# Side-chain swaps in a nanobody against a bacterial cupin

## The starting design

The target was a bacterial cupin type-2 domain-containing protein, possibly a single domain of it, and the binder was a 121-residue nanobody. All poses and effects reported here came from a structure prediction model, and real binding may differ.

Target sequence: MRSILTSRVVGATGSVNFIDLTVVPSGSDIGVHTHADDNEEIYVVVSGTATMMVDGRRIAVSAGDVVVNRPGGTHGLWNTGAEELRLVVIEVPVGARGRAGS

Starting nanobody: EVQLVESGGGLVQPGGSLRLSCAASGSTSNTFRSAWYRQAPGKGRELVAGISDEGSTDYADSVKGRFTISRDNAKNTLYLQMNSLRPEDTAVYYCAFFKIYGGNSDGGTYWGQGTLVTVSS

Predicted structure:
């Protein structure tokens, strides 16, 4: 399995938990997982292409696309393209659907 | 749970042809894409050709017009027809199946062990 690389560009201030640059080599994947209820993740595709699964729906993504991965949703990402995929991942906290202790 | 075995590699002269096979055993359900990758000595692994579960194909620019990906669903086998081979095609070729989550198997990408293609005069 080929490793992905994630760099935390800047610890965000205010309402954003983090902003990361993630590099996914061709043929690598982030894996399918169910997201926590206390945040959403925004993927901004900077360059390259990939296939995503978002809540059971398969979509193709490319540079300029923005995908919002909802709190409690299930998503995965595969770099099915020829070039490395570069994306910015932004995590934003949301309200109490995933309260601690639930 | 899915096992992939490549075959068909070998030594061939420039201009020659080879056909690679990737036999899949075990569960191939939830596979949405199959592809051939290659890795030359000292280089990273690169995509050569892919085919989706709907039959759409894509190729690296360096092989377009020379290589053809295909599959036989009845035989559960992926193929790569390589024509007009060049020394720069020398690499270990891997097949890959891209699987969505299913059963006890992890979602992700599954790889064979590779088959060596050497193009040399």
């Amino acid at each position: 399995m080929r490793s992905i690389l994630t760099s935390r560009v800047v610890g965000a201030t205010g309402s954003v938990n983090f902003i990361d640059l993630t590099v996914v080599p061709s043929g690598s994947d982030i894996g399918v997982h169910t997201h926590a209820d206390d945040n959403e993740e925004i993927y901004v595709v900077v360059s390259g292409t990939a296939t995503m699964m978002v809540d059971g729906r398969r979509i193709a993504v490319s540079a300029g696309d923005v995908v919002v991965n909802r709190p409690g949703g299930t998503h995965g990402l595969w770099n099915t393209g020829a070039e490395e995929l570069r994306l910015v991942v932004i995590e934003v906290p949301v309200g109490a659907r995933g309260r601690a202790g639930s | 749970e899915v096992q992939l075995v490549e075959s068909g590699g070998g030594l061939v002269q420039p201009g020659g042809s080879l056909r690679l096979s990737c036999a899949a055993s075990g569960s191939t359900s939830n596979t949405f894409r199959s592809a051939w990758y290659r890795q030359a000595p000292g280089k990273g692994r690169e995509l050569v050709a892919g085919i989706s579960d709907e039959g759409s194909t894509d190729y690296a620019d360096s092989v377009k017009g020379r290589f053809t990906i295909s599959r036989d669903n009845a035989k559960n086998t992926l193929y790569l027809q390589m024509n007009s081979l060049r020394p720069e095609d020398t690499a270990v070729y891997y097949c890959a199946f891209f699987k969505i989550y299913g059963g006890n198997s992890d979602g992700g990408t599954y790889w064979g062990q590779g088959t060596l293609v050497t193009v040399s005069s």

Residues are numbered sequentially along each chain, without an antibody numbering scheme.

In the nanobody's CDR1 loop, Phe32 lay against target Thr51, Arg58, Trp78 and Thr80, while Arg33 hydrogen-bonded to the Thr80 backbone. Asp53 and Glu54 of CDR2 formed salt bridges with target Arg58. From CDR3, Phe98 met target Gly27, Trp78 and Thr80, Ile100 met Met53, Tyr101 met Val32, and Thr109 hydrogen-bonded to Gly27 and Asp29. The framework also took part, with Tyr37 against target Ser26 and Gly27, Trp111 against Gly27, and Leu47 against Ala82.

Each variant carried one swap in the nanobody and was compared with the parent, the best design up to that point.

## CDR3 near target Trp78 and Val32

Lys99Met replaced a CDR3 lysine that only grazed target Trp78. Predicted affinity increased, and the variant became the parent. Methionine made equally little contact, so the contacts did not explain the gain, although an uncharged side chain may be easier to accommodate near the interface.

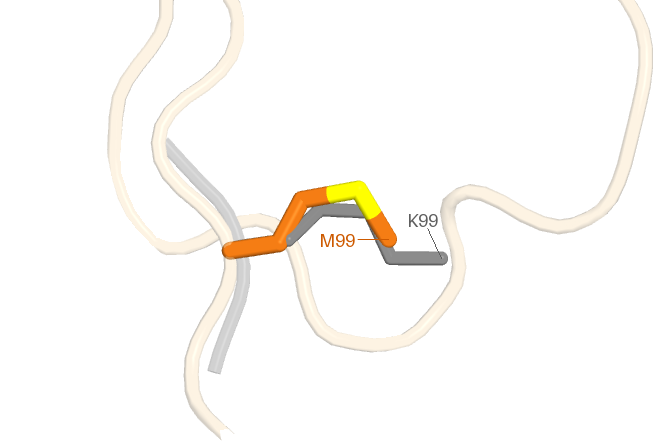
Lys99Met, with no target residue near enough to draw; close-ups show the old side chain in gray, the new one in orange and target residues in blue. Only one of the repeated predictions is pictured each time, with dashes for its possible hydrogen bonds; the text goes by what most predictions agree on, which may be fewer bonds.

Tyr101Trp enlarged the aromatic side chain resting on target Val32. Predicted affinity was essentially unchanged, and the parent was kept. Tryptophan also met Val32, and its extra surface apparently found no further partner.

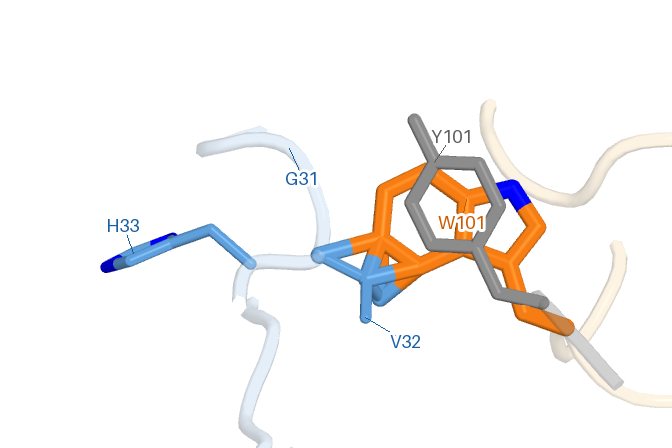
Tyr101Trp with target Gly31, Val32 and His33.

Tyr101Ile exchanged the same ring on Val32 for a branched aliphatic group. This variant was predicted to bind about as well as the parent, which stayed in place. Isoleucine made no consistent target contact, suggesting that the tyrosine had contributed little.

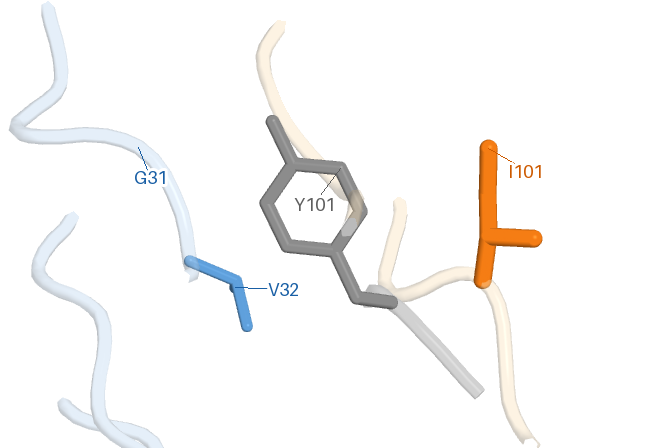
Tyr101Ile with target Gly31 and Val32.

Phe98Trp altered the ring lying against target Gly27, Trp78 and Thr80. Predicted affinity decreased, and the swap was dropped. Tryptophan kept Gly27 and Trp78 but lost Thr80, probably because the larger ring could not sit in the same way.

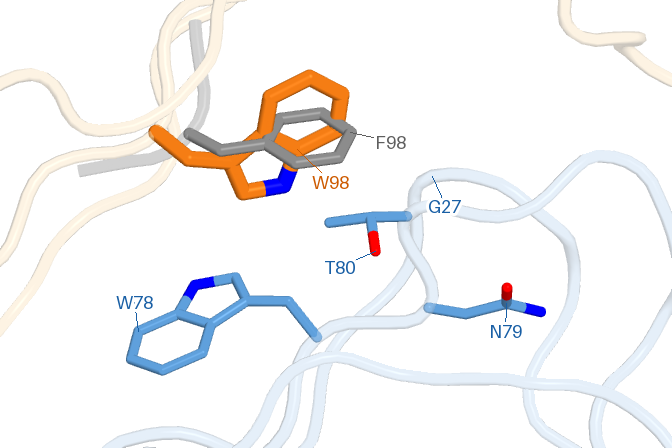
Phe98Trp with target Gly27, Trp78, Asn79 and Thr80.

## Contacts with target Arg58, Asp29 and Thr80

Phe32Leu removed the CDR1 ring that spanned target Thr51, Arg58, Trp78 and Thr80. The variant was predicted to bind far worse and was discarded. It could not be placed reliably on the target. Leucine is hydrophobic too, so the broad, flat shape of phenylalanine may have been what mattered.

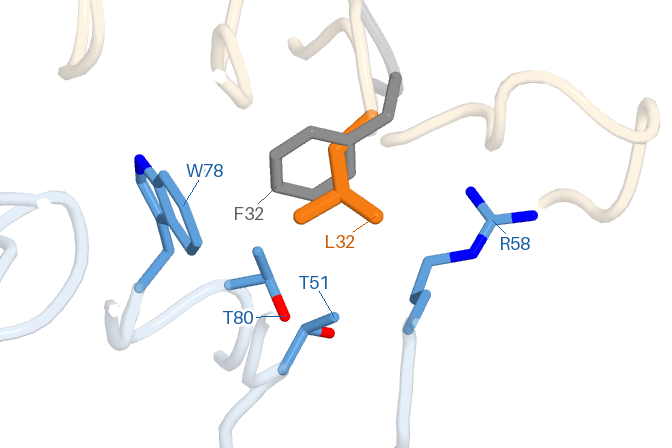
Phe32Leu with target Thr51, Arg58, Trp78 and Thr80.

Thr109Arg changed a CDR3 residue that hydrogen-bonded to target Asp29 through both backbone and side chain. Predicted affinity fell sharply, so threonine stayed. No dependable binding position emerged. Arginine can pair with aspartate, but its long, charged side chain may not have fitted this close approach to the target strand.

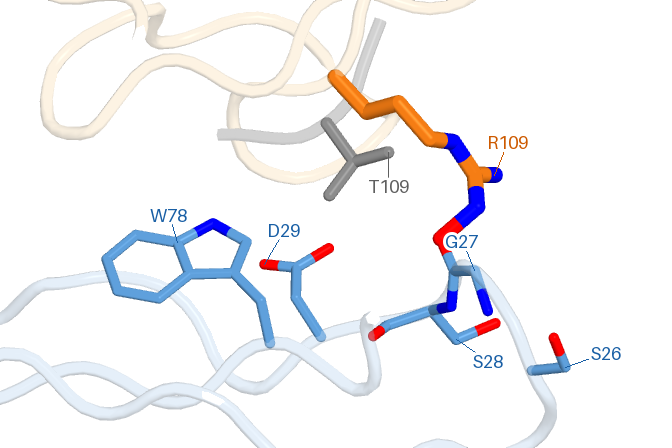
Thr109Arg with target Ser26, Gly27, Ser28, Asp29 and Trp78.

Asp53Trp replaced a CDR2 salt-bridge partner of target Arg58. A large decrease in predicted affinity followed, and the parent was retained. The complex became uncertain, which could reflect the lost charge pairing, the added bulk or both.

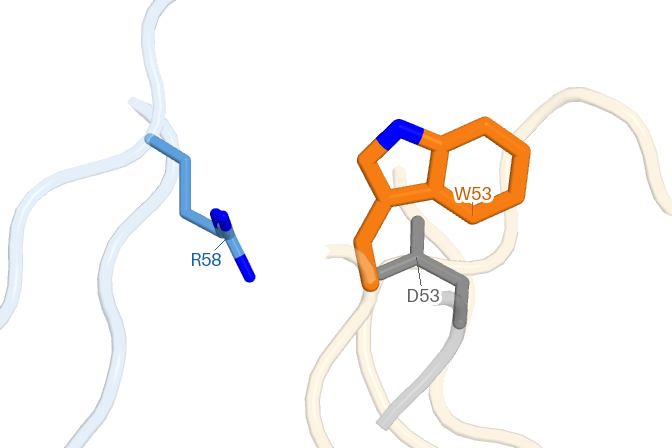
Asp53Trp with target Arg58.

Thr109Leu put a nonpolar side chain in place of the threonine bonded to target Asp29. Predicted affinity held about level, and the swap was not adopted. Leucine lay against Ser28 and Asp29 without the hydrogen bonds, while nanobody Tyr37 lost its contact with target Ser26 and Phe98 lost Gly27. The new packing may have roughly offset these losses.

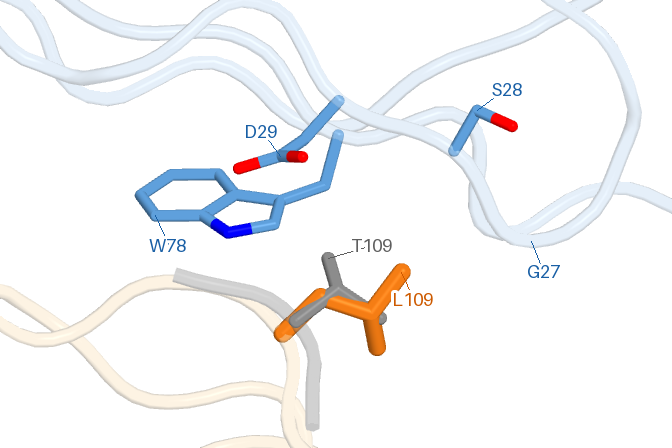
Thr109Leu with target Gly27, Ser28, Asp29 and Trp78.

Arg33Val shortened the CDR1 residue that lay along target Thr80 and hydrogen-bonded to its backbone. This variant was predicted to bind much worse and was set aside. The model found no convincing arrangement for it, plausibly because valine offers neither arginine's reach nor a side-chain hydrogen-bond donor.

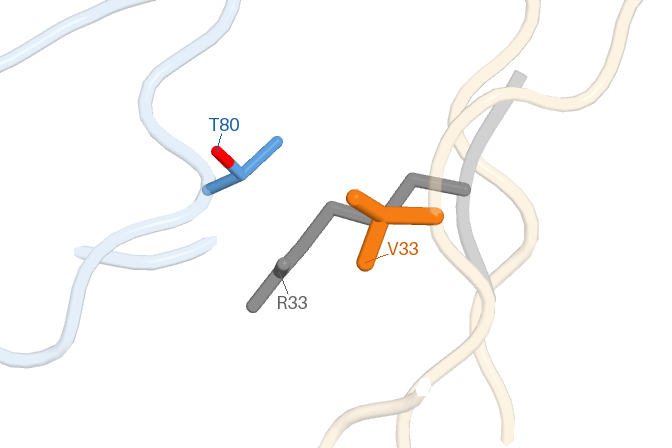
Arg33Val with target Thr80.

## CDR3 facing target Val32 and Asp29

Tyr101Pro introduced a small, rigid residue where tyrosine touched target Val32. The variant was predicted to bind better and became the parent, now carrying Met99 and Pro101. Proline kept Val32 and also reached target Met53. Since tryptophan and isoleucine had brought no gain, proline's restriction of the backbone may have helped hold the loop in a suitable shape.

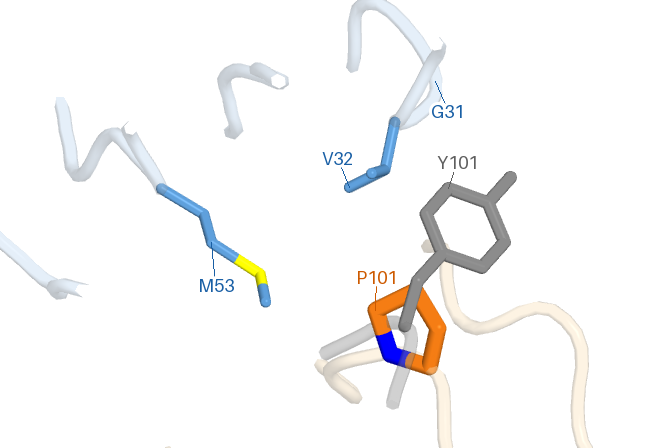
Tyr101Pro with target Gly31, Val32 and Met53.

Thr109Val exchanged the hydroxyl bonded to target Asp29 for a methyl group. Predicted affinity increased, and Val109 was carried forward with the two earlier swaps. Valine rested against Gly27 and Asp29. Elsewhere, nanobody Tyr37 regained a hydrogen bond to the Gly27 backbone, and the Met99 backbone formed one with target Trp78. Taken with the leucine and arginine results, this suggested that a compact fit mattered more here than polar bonding to Asp29.

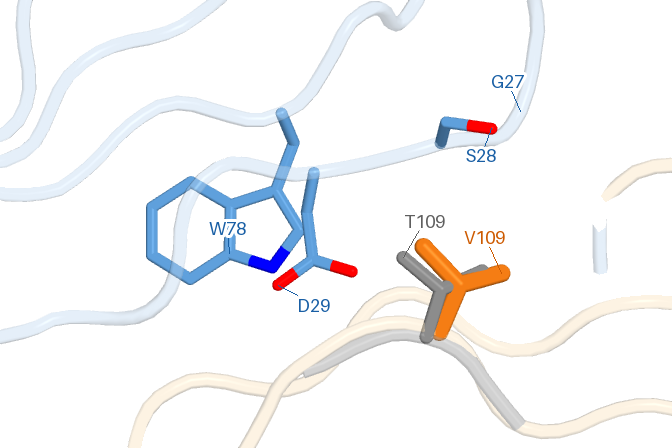
Thr109Val with target Gly27, Ser28, Asp29 and Trp78.

## Around target Thr80 and Trp78

Arg33Ile again replaced the arginine that contacted and hydrogen-bonded to target Thr80. Predicted affinity decreased, and arginine was kept. Isoleucine still touched Thr80 but lacked the hydrogen bond. Both aliphatic replacements therefore pointed to a role for that bond, although they had been made in different parents.

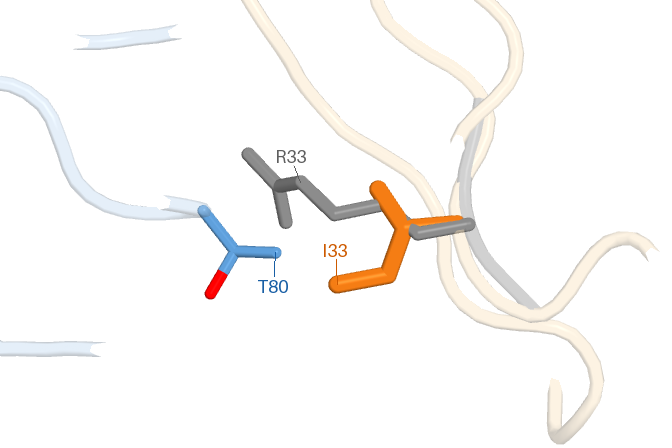
Arg33Ile with target Thr80.

Phe98Asn placed a small polar residue where the ring met target Gly27, Trp78 and Thr80. The variant was predicted to bind worse and was not kept. The nanobody adopted a different pose, with asparagine touching target Val32 and Trp78 and hydrogen-bonding to the Val32 backbone. As both larger and smaller residues had fallen short, phenylalanine seemed well matched to the original site.

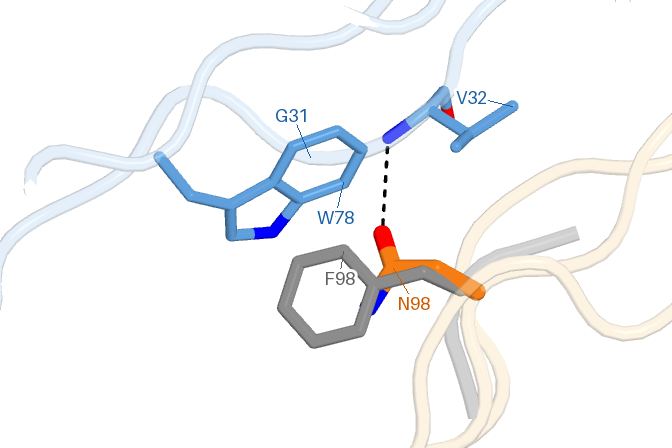
Phe98Asn with target Gly31, Val32 and Trp78, the parent nanobody overlaid on the new pose.

Gly108Ala added a methyl group to a CDR3 residue whose backbone hydrogen-bonded to target Trp78. Predicted affinity decreased, and glycine remained. Alanine lost the bond and only brushed Asp29 and Trp78. Nanobody Pro101 recovered a contact with target Met53 that the current parent lacked, but this apparently did not compensate.

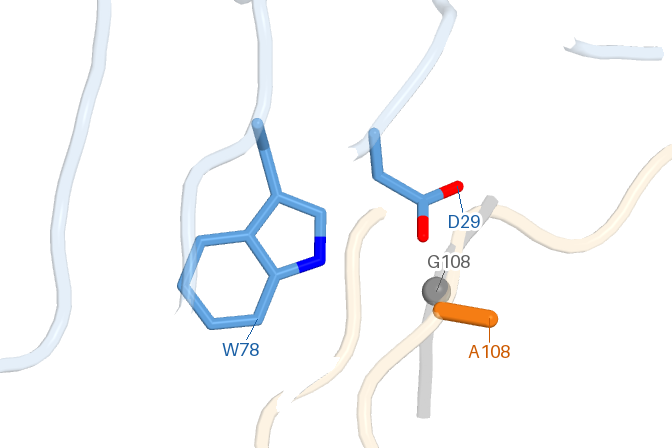
Gly108Ala with target Asp29 and Trp78.

Ile100Thr made the CDR3 side chain against target Met53 and Trp78 smaller and more polar. There was little change in predicted affinity, and the parent stood. Threonine reached the same residues, perhaps because it shares isoleucine's branching close to the backbone.

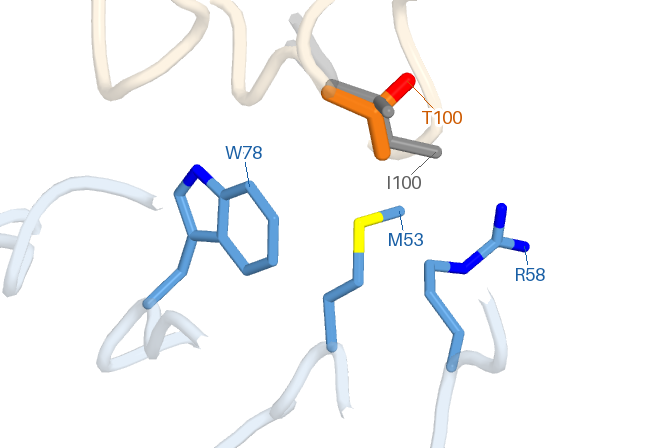
Ile100Thr with target Met53, Arg58 and Trp78.

## CDR1 and CDR3 near target Trp78 and Met53

Phe32Thr substituted a short polar side chain for the ring against target Thr51, Arg58, Trp78 and Thr80. Predicted affinity decreased steeply, and the variant was discarded. As with leucine, no well-defined complex was obtained, reinforcing the inference that this patch needed a broad aromatic surface.

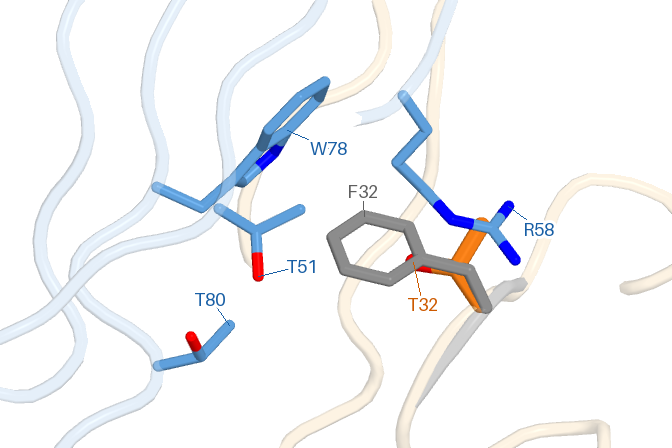
Phe32Thr overlaid on the parent's pose, with target Thr51, Arg58, Trp78 and Thr80.

Ile100Val trimmed one carbon from the side chain touching target Met53 and Trp78. The variant was predicted to bind comparably, and isoleucine was retained. Valine preserved both contacts, so the extra carbon appeared dispensable.

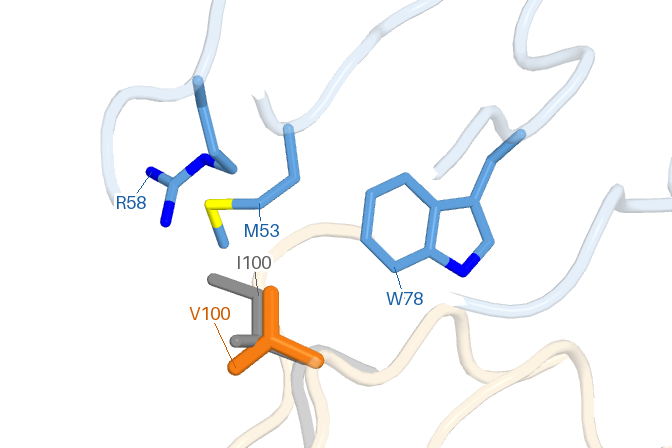
Ile100Val with target Met53, Arg58 and Trp78.

Gly108Asn added an amide side chain to the glycine bonded to target Trp78. Predicted affinity stayed about the same, leaving the parent unchanged. Asparagine kept that backbone bond, lay against Trp78, and bonded to Asp29 through backbone and side chain. Nanobody Asn104 also gained contact with target His33 and a hydrogen bond to the Thr34 backbone, while Ser105 paired backbone to backbone with target Val32. Why these additions brought no gain was unclear. The contrast with alanine suggested that keeping the Trp78 bond mattered more than small size.

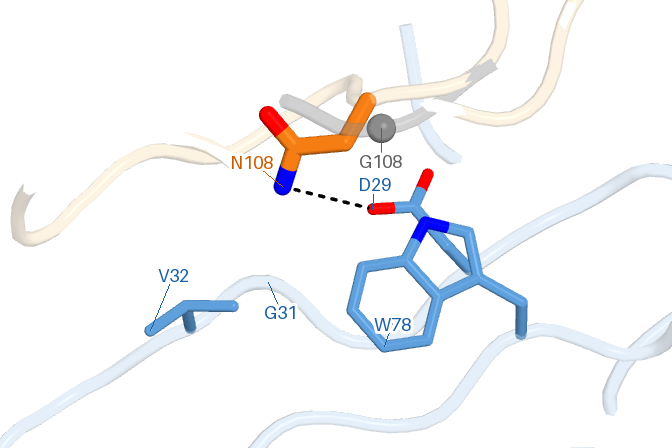
Gly108Asn with target Asp29, Gly31, Val32 and Trp78.

Pro101Val replaced the proline against target Val32 with an open-chain residue of similar size. The variant was predicted to bind worse, and proline stayed. Valine made only marginal contact with Val32, consistent with proline's advantage arising from its ring and backbone restraint.

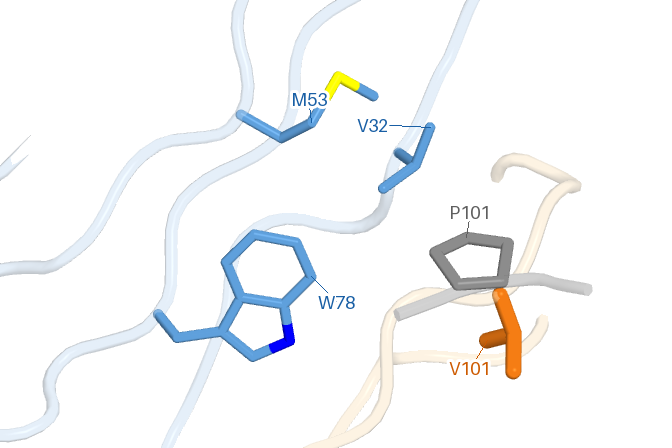
Pro101Val with target Val32, Met53 and Trp78.

## The final design

The best design combined Lys99Met, Tyr101Pro and Thr109Val, all in CDR3. It was predicted to bind far better than the starting nanobody, and its interface was modelled with confidence. The salt bridge from nanobody Asp53 to target Arg58 persisted, whereas that from Glu54 was no longer seen.

Final nanobody: EVQLVESGGGLVQPGGSLRLSCAASGSTSNTFRSAWYRQAPGKGRELVAGISDEGSTDYADSVKGRFTISRDNAKNTLYLQMNSLRPEDTAVYYCAFFMIPGGNSDGGVYWGQGTLVTVSS

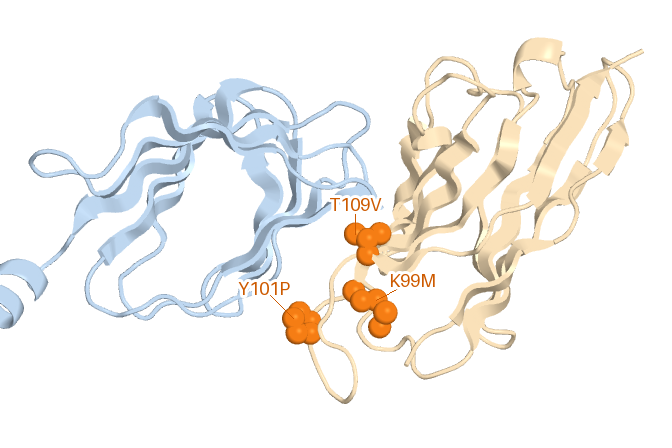
The final complex, with the target in pale blue, the nanobody in pale orange and side chains that differ from the start as orange spheres.

## What the target wants from a binder

The predictions favored phenylalanine at nanobody positions 32 and 98, covering the surface around target Trp78 and Thr80. They also favored Arg33, bonded to the Thr80 backbone, and Asp53, paired with target Arg58. Every swap tried at these positions lowered predicted affinity. Framework Tyr37, Leu47 and Trp111 remained in the interface but were never varied.

Within CDR3, the model preferred methionine over lysine at 99, proline at 101 beside target Val32, and compact, nonpolar valine at 109 against target Gly27 and Asp29. Position 100 accepted isoleucine, valine or threonine, and position 108 accepted glycine or asparagine, both of which kept the backbone bond to target Trp78.

The predictions argued against non-aromatic residues at nanobody position 32, aliphatic residues at 33, tryptophan at 53 or 98, asparagine at 98, alanine at 108 and arginine at 109. Overall, they favored preserving the aromatic and polar anchors and refining the fit of CDR3, since added bulk or extra hydrogen bonds alone did not raise predicted affinity.